The starting design is a 78-residue minibinder that lays two helices against its target, a three-helix bundle dimerization domain-containing protein from Nakamurella sp. The target sequence shown may be just one domain of that protein. All structures here are computed, so read every effect on binding as a prediction, not a measurement.

Target: MQNVDATAHEAREIDEVMARLRERFPTVGAERIRGVVEEEHRAFDGRPIRDFVPVFVERAAIERLRRPAA

Starting design: SDEEEERRRKIEYIKKLIIMFIKAEELIKELISLIRKELSSGGKDKKKIRQYIEMIIMLIDLRIDLEEEIIEIIEELA

The two are predicted to dock like this:
Amino acid sequence: MQNVDATAHEAREIDEVMARLRERFPTVGAERIRGVVEEEHRAFDGRPIRDFVPVFVERAAIERLRRPAA
Amino acid sequence: SDEEEERRRKIEYIKKLIIMFIKAEELIKELISLIRKELSSGGKDKKKIRQYIEMIIMLIDLRIDLEEEIIEIIEELA
Repeated sequence: MQNVDATAHEAREIDEVMARLRERFPTVGAERIRGVVEEEHRAFDGRPIRDFVPVFVERAAIERLRRPAA
Repeated sequence: SDEEEERRRKIEYIKKLIIMFIKAEELIKELISLIRKELSSGGKDKKKIRQYIEMIIMLIDLRIDLEEEIIEIIEELA
């Protein structure tokens, strides 16, 4: 029996966010994308309502990744 | 036809956006209720209240983006 819980589901959605961002920002390294996404995801640690966390993480990551490094 | 299939996909996408919009509204109402409950018990946990307000603001921003996208797709269907 497959054990599906909210934490595992959320983690899979975060992986999908990273995959989408790699396609959207092909000139940005995978390590930077992972770092940004994980940092934004940690900002939601302990928050009681999780329904849109991956959506909020993706929106925040897009804003950070659109800015040029220089 | 390909045109009918594309129209059907846009309609299904709009349905998904509307579901998200409604859920965001429900969560905003829940967060307001949690704030009222905390205030009724003395309002001493100001950090918890701030966190609820911050989440409400994020949900409001999301609803605005959803509304704008829904309107754009509806205009494309016209």

The binder's first helix follows a target loop. Binder Met20 touches target Phe52, Lys23 forms a salt bridge with target Asp51, and Leu27 and Leu31 meet target Ile49. From the second helix, binder Met55, Met58, Leu59 and Leu62 gather around target Phe56, with Met58 also reaching Phe44 and both leucines reaching Phe52. Binder Tyr52 rests on target Pro48, while binder Glu54 and Asp65 pair with target Arg47 and Arg59, respectively.

The first round makes the edit L31Y, and predicted affinity stays about level. Leu31, in the binder's first helix, lies against target Ile49. Tyrosine brings a larger ring and a hydroxyl, but the model cannot place this variant on the target with confidence, so there are no new contacts to interpret. The starting sequence remains the working design.

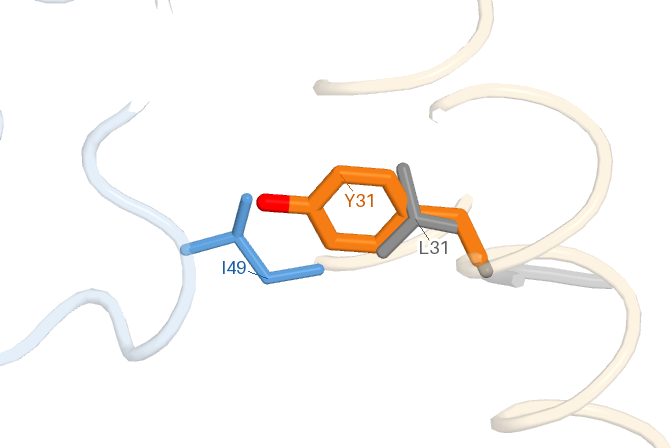
L31Y is shown near target Ile49, with the old side chain in gray, the new one in orange and target residues in blue, as in all the close-ups. Dashes in these pictures mark polar contacts in a single prediction; the text follows the consensus of the predictions, so the two can differ.

Round two tries L62M in the second helix, which comes out behind in the prediction. The branched leucine sits against target Phe52 and Phe56. Methionine is also hydrophobic, but longer and more flexible, and may fit these rings less well. That is a guess, since no dependable bound arrangement emerges. Leu62 stays.

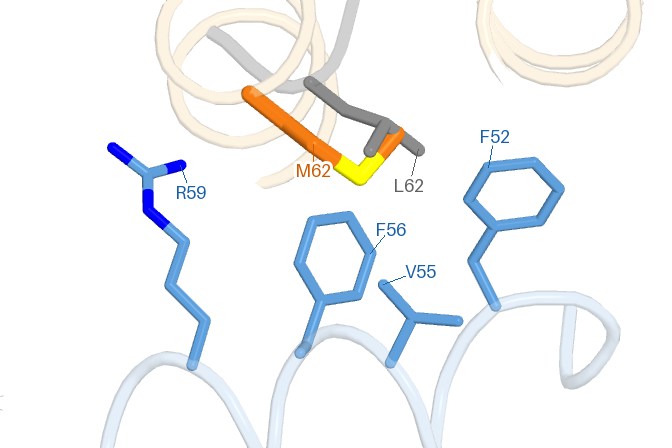
L62M is shown with target Phe52, Val55, Phe56 and Arg59.

In round three the edit is L27N, and computed binding goes up by a large margin. Leu27, in the first helix, touches target Ile49, Asp51 and Phe52, which puts a greasy side chain beside a charged carboxylate. Asparagine still meets Ile49 and Phe52, and its amide makes a hydrogen bond to Asp51. Farther along the helix, binder Leu34 gains contact with target Pro48 and Ile49.

A likely explanation is that a carboxylate is costly to shield from water unless it receives a polar partner, which asparagine supplies and leucine cannot. L27N is carried into the working design.

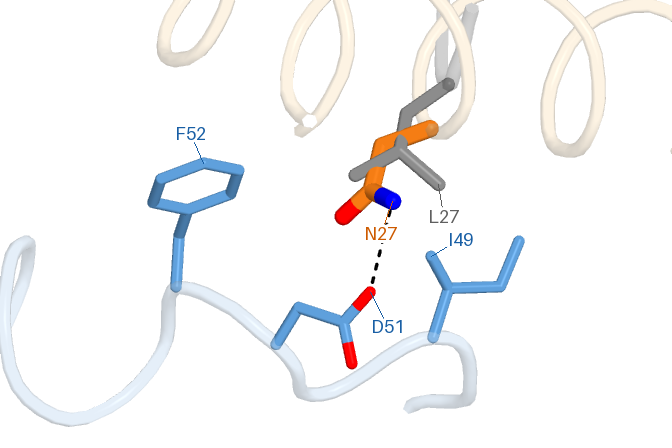
L27N is shown with target Ile49, Asp51 and Phe52.

Round four brings K44A, which makes no real difference to the prediction. Binder Lys44 sits in a loop, and neither it nor the alanine keeps any lasting contact with the target. Removing a charge away from the interface apparently matters little here, and the lysine is retained.

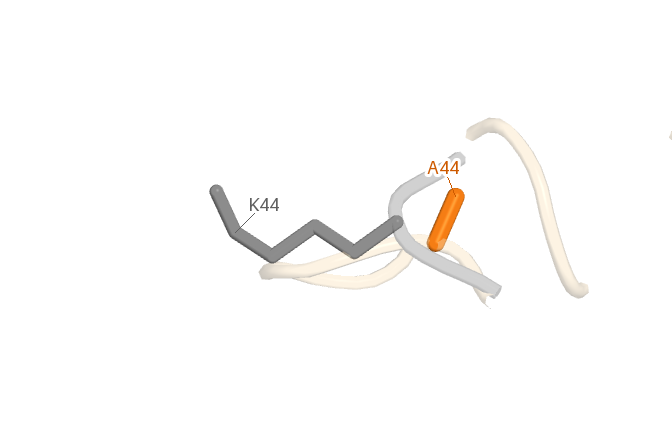
K44A is shown alone, with no target residue near enough to draw.

With L62E in round five, predicted affinity falls. In the current working design, Leu62 touches target Phe52, Val55 and Phe56. Glutamate keeps only Phe52 of these and forms a salt bridge with target Arg59, while binder Asn27 loses its hydrogen bond to target Asp51. The new charge pair seems too little to repay the lost hydrophobic contact and the disturbance to the other helix. The edit is dropped.

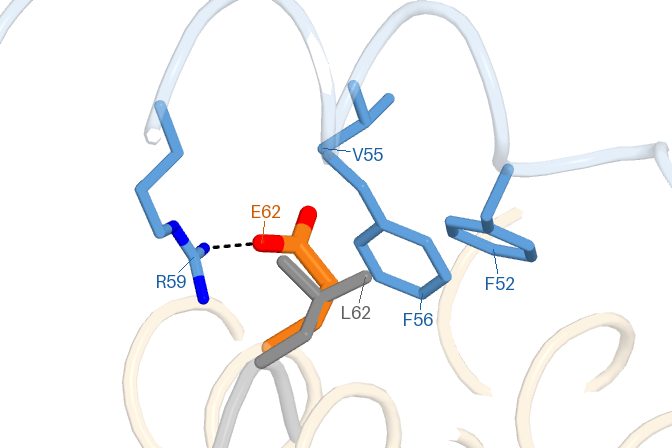
L62E is shown beside target Phe52, Val55, Phe56 and Arg59.

Round six tests E30Q, and computed binding holds steady. Glu30 in the first helix leans on target Ile49, and glutamine does the same. The two side chains have nearly the same shape, so this contact probably depends little on charge. The working design keeps Glu30.

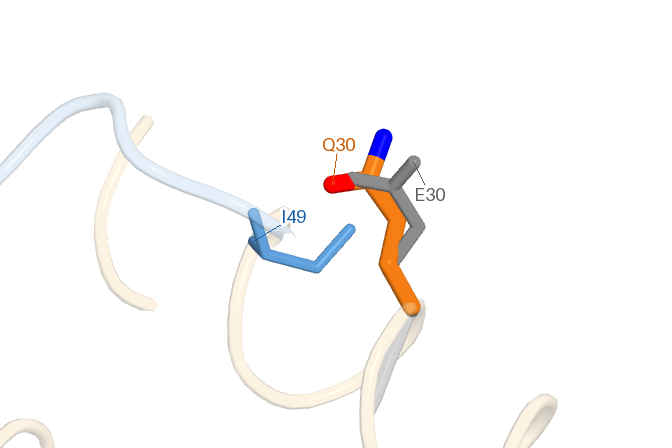
E30Q is shown next to target Ile49.

Round seven returns to L62M, now with Asn27 present, and the edit is disfavored by the calculation. This time the methionine can be seen touching target Phe52, Val55 and Phe56, just as leucine does. The contacts therefore do not explain the result, although leucine's branched shape may fit better or cost less to hold still. Leucine is kept.

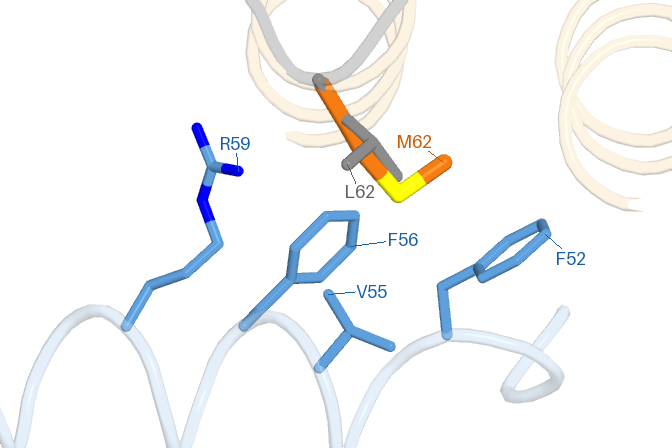
L62M is shown among target Phe52, Val55, Phe56 and Arg59.

The edit in round eight is M55W, and computed binding goes down. Met55, in the second helix, here lies against target Arg47 and Pro48. Tryptophan keeps Arg47, leaves Pro48 and reaches Phe44 and Ile49. Meanwhile binder Leu34 loses target Ile49, and binder Glu54 loses its salt bridge with Arg47. The bulky, rigid ring seems to win its contacts at its neighbors' expense, and it is not adopted.

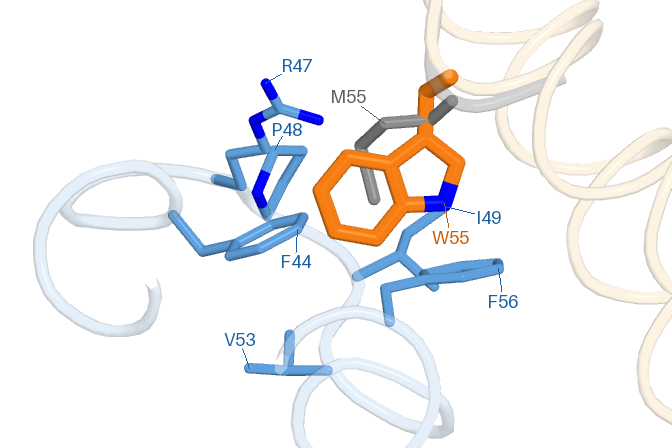
M55W is shown with target Phe44, Arg47, Pro48, Ile49, Val53 and Phe56.

Round nine revisits L31Y, and it comes out ahead in the prediction. Where leucine touches only target Ile49, tyrosine spans Pro48 and Ile49 and makes a hydrogen bond to the Ile49 backbone. Elsewhere, binder Lys23 regains its salt bridge with target Asp51, and binder Met55 picks up target Phe44 and Phe56.

Tyrosine plausibly suits a loop because its ring can cover nonpolar side chains while its hydroxyl reaches exposed backbone. The same edit was neutral in round one, and the only sequence difference is Asn27, which may seat the helix so that the tyrosine can be used. An edit's value can depend on its surroundings. L31Y joins L27N in the working design.

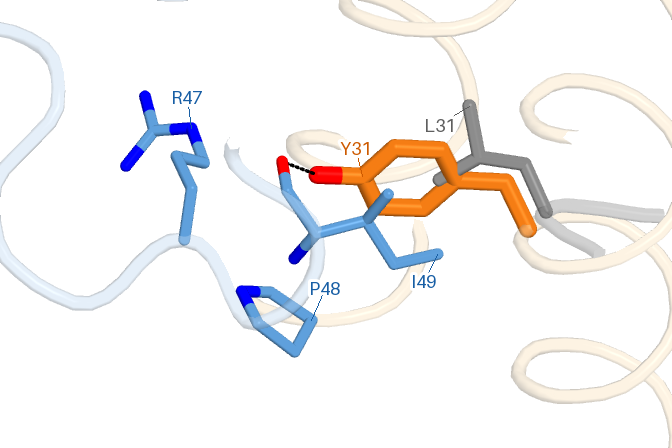
L31Y is shown with target Arg47, Pro48 and Ile49.

In round ten, A24S leaves predicted affinity essentially unchanged. Ala24 in the first helix touches target Phe52, and serine keeps that contact, while binder Leu62 adds one with target Arg59. The position evidently tolerates a small hydroxyl without gaining from it. Alanine remains.

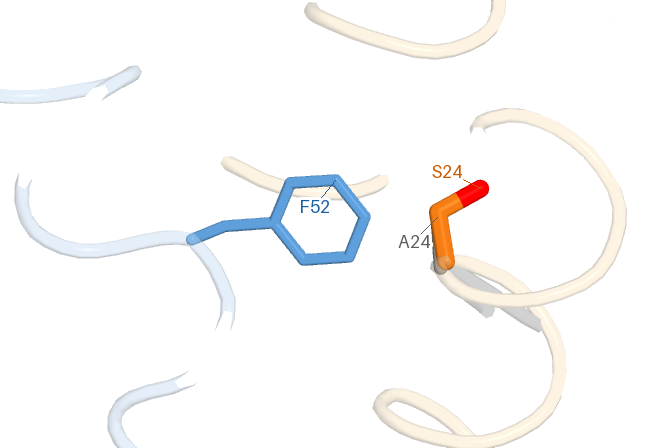
A24S is shown beside target Phe52.

Round eleven makes the edit L62A, and predicted affinity drops. Leucine reaches target Phe52 and Phe56, whereas the short alanine reaches only Phe52. Binder Asn27 also loses touch with Phe52. Trimming the side chain probably leaves the space beside the rings underfilled. Taken with methionine and glutamate, this suggests that the position needs leucine's particular combination of size, shape and hydrophobicity, and Leu62 stays.

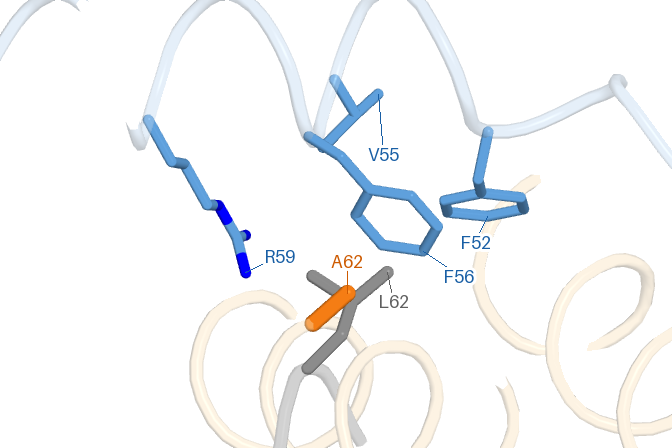
L62A is shown with target Phe52, Val55, Phe56 and Arg59.

For Q51L in round twelve, the calculation shows no clear preference. Binder Gln51, in the second helix, rests against target Arg47, and leucine only grazes it. Since weakening this contact costs nothing evident, it is probably a minor part of the interface. The working design is unchanged.

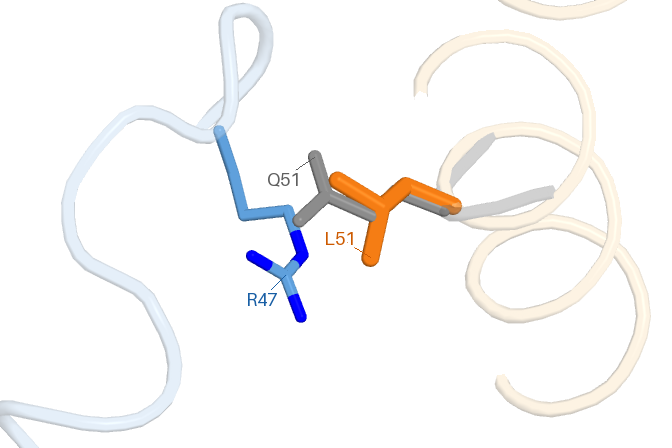
Q51L is shown near target Arg47.

Round thirteen tries M55W again, now alongside Tyr31, and it comes out far behind in the prediction. Methionine at this stage touches target Phe44, Arg47 and Phe56. Tryptophan meets Arg47 and Pro48 but neither phenylalanine. Binder Leu34 again loses target Ile49, and binder Gln51 loses target Arg47.

The ring finds different partners in its two rounds, yet disrupts neighboring contacts in both, which suggests that it is too bulky for this spot. The loss may be greater now because methionine has better contacts to give up. Met55 is retained.

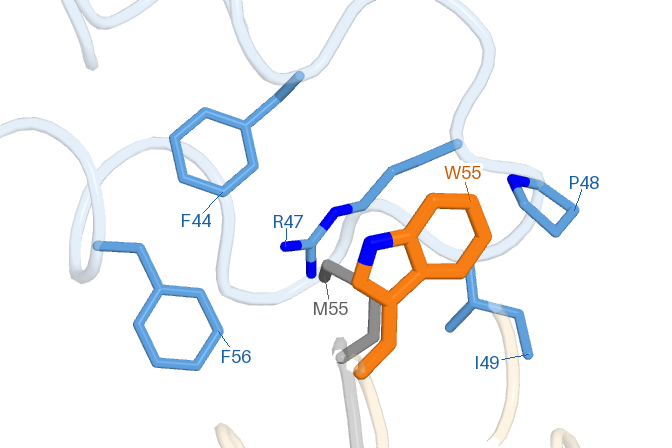
M55W is shown against target Phe44, Arg47, Pro48, Ile49 and Phe56.

L59F, in round fourteen, is disfavored by the calculation. Binder Leu59 in the second helix touches target Phe52 and Phe56, and so does phenylalanine. The differences lie elsewhere: binder Leu62 gains target Arg59, but binder Lys23 loses its contact and salt bridge with target Asp51, and binder Ala24 parts from Phe52. The larger ring may nudge the first helix away from the target loop. The edit is set aside.

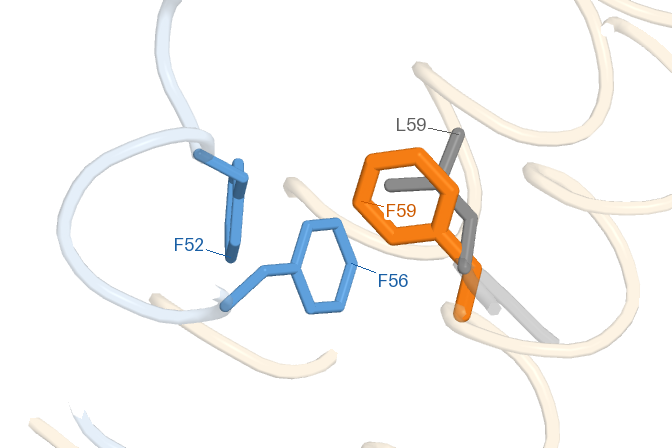
L59F is shown with target Phe52 and Phe56.

Round fifteen introduces Q51K, with computed binding much the same as before. Lysine lies along target Arg47 as glutamine does, but brings two positive charges close together, and binder Lys23 loses its salt bridge with target Asp51. The contacts do not explain why neither change carries a clear cost, though water may soften the repulsion. Gln51 stays.

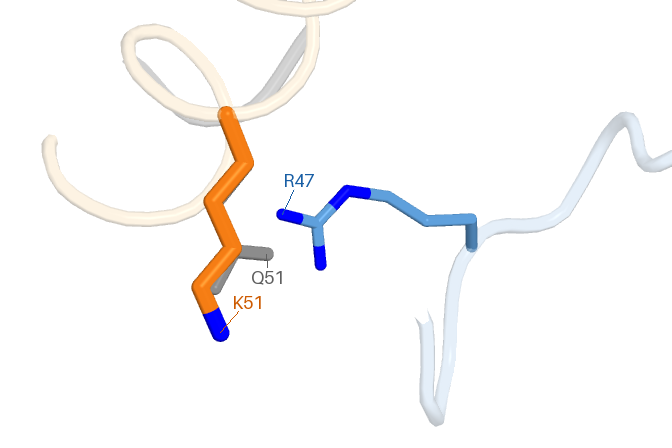
Q51K is shown next to target Arg47.

In round sixteen, Q51Y lowers predicted affinity. Tyrosine touches target Arg47 just as glutamine does, so the contacts offer no explanation. Leucine and lysine were both tolerated here, which hints that the difficulty is the broad, rigid ring more than polarity or charge. The edit is not kept.

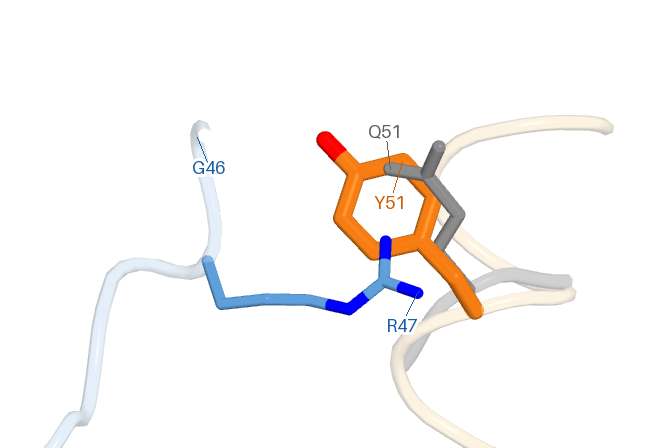
Q51Y is shown with target Gly46 and Arg47.

Round seventeen makes the edit A24Y, and computed binding goes down sharply. Alanine sits right against target Phe52, and with tyrosine the model finds no trustworthy way to seat the binder. No particular clash can be identified, but the tolerance of serine suggests that there is room only for a small side chain. Ala24 is kept.

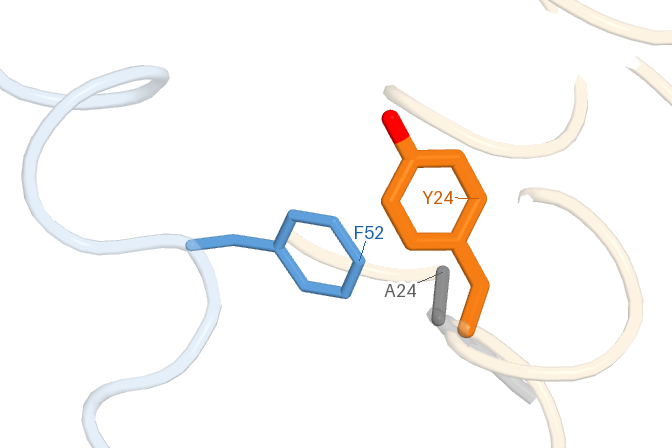
A24Y is shown near target Phe52.

The best design overall is the one reached in round nine, carrying L27N and L31Y. It comes out far ahead of the start in the prediction, and its interface is modeled with confidence.

Final design: SDEEEERRRKIEYIKKLIIMFIKAEENIKEYISLIRKELSSGGKDKKKIRQYIEMIIMLIDLRIDLEEEIIEIIEELA

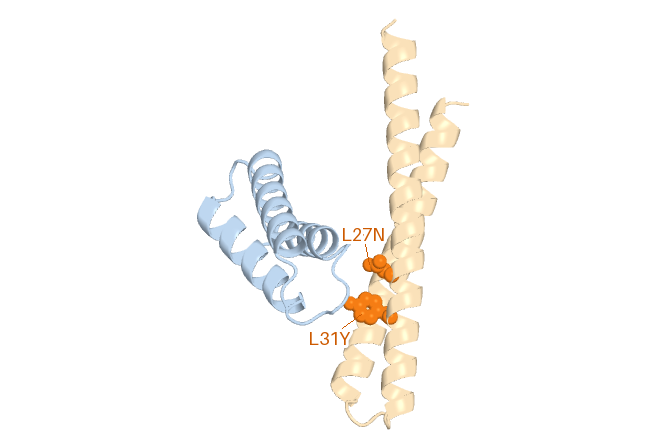
The whole final complex is shown with the target in pale blue, the binder in pale orange and the side chains that differ from the start as orange spheres.

For this target, the predictions favor a binder that offers well-placed polar groups to the loop and closely fitted hydrophobic side chains to the phenylalanines. Along the loop, that means asparagine at binder position 27 to hydrogen bond with target Asp51 and, with it in place, tyrosine at 31 to cover target Pro48 and Ile49 and reach the backbone. Binder Leu34 and Tyr52 add cover there. Binder Lys23 and Asp65 pair with target Asp51 and Arg59, though neither was edited to test its worth.

Around target Phe44, Phe52 and Phe56, the calculation prefers methionine at binder position 55, leucine at 59 and 62, and a small residue at 24, with the untested Met20 and Met58 completing the patch. Binder positions 30, 44 and 51 accept some change without predicted gain. The predictions argue against large rings at 24, 51, 55 and 59, and against making Leu62 shorter, more flexible or charged, even in exchange for a salt bridge.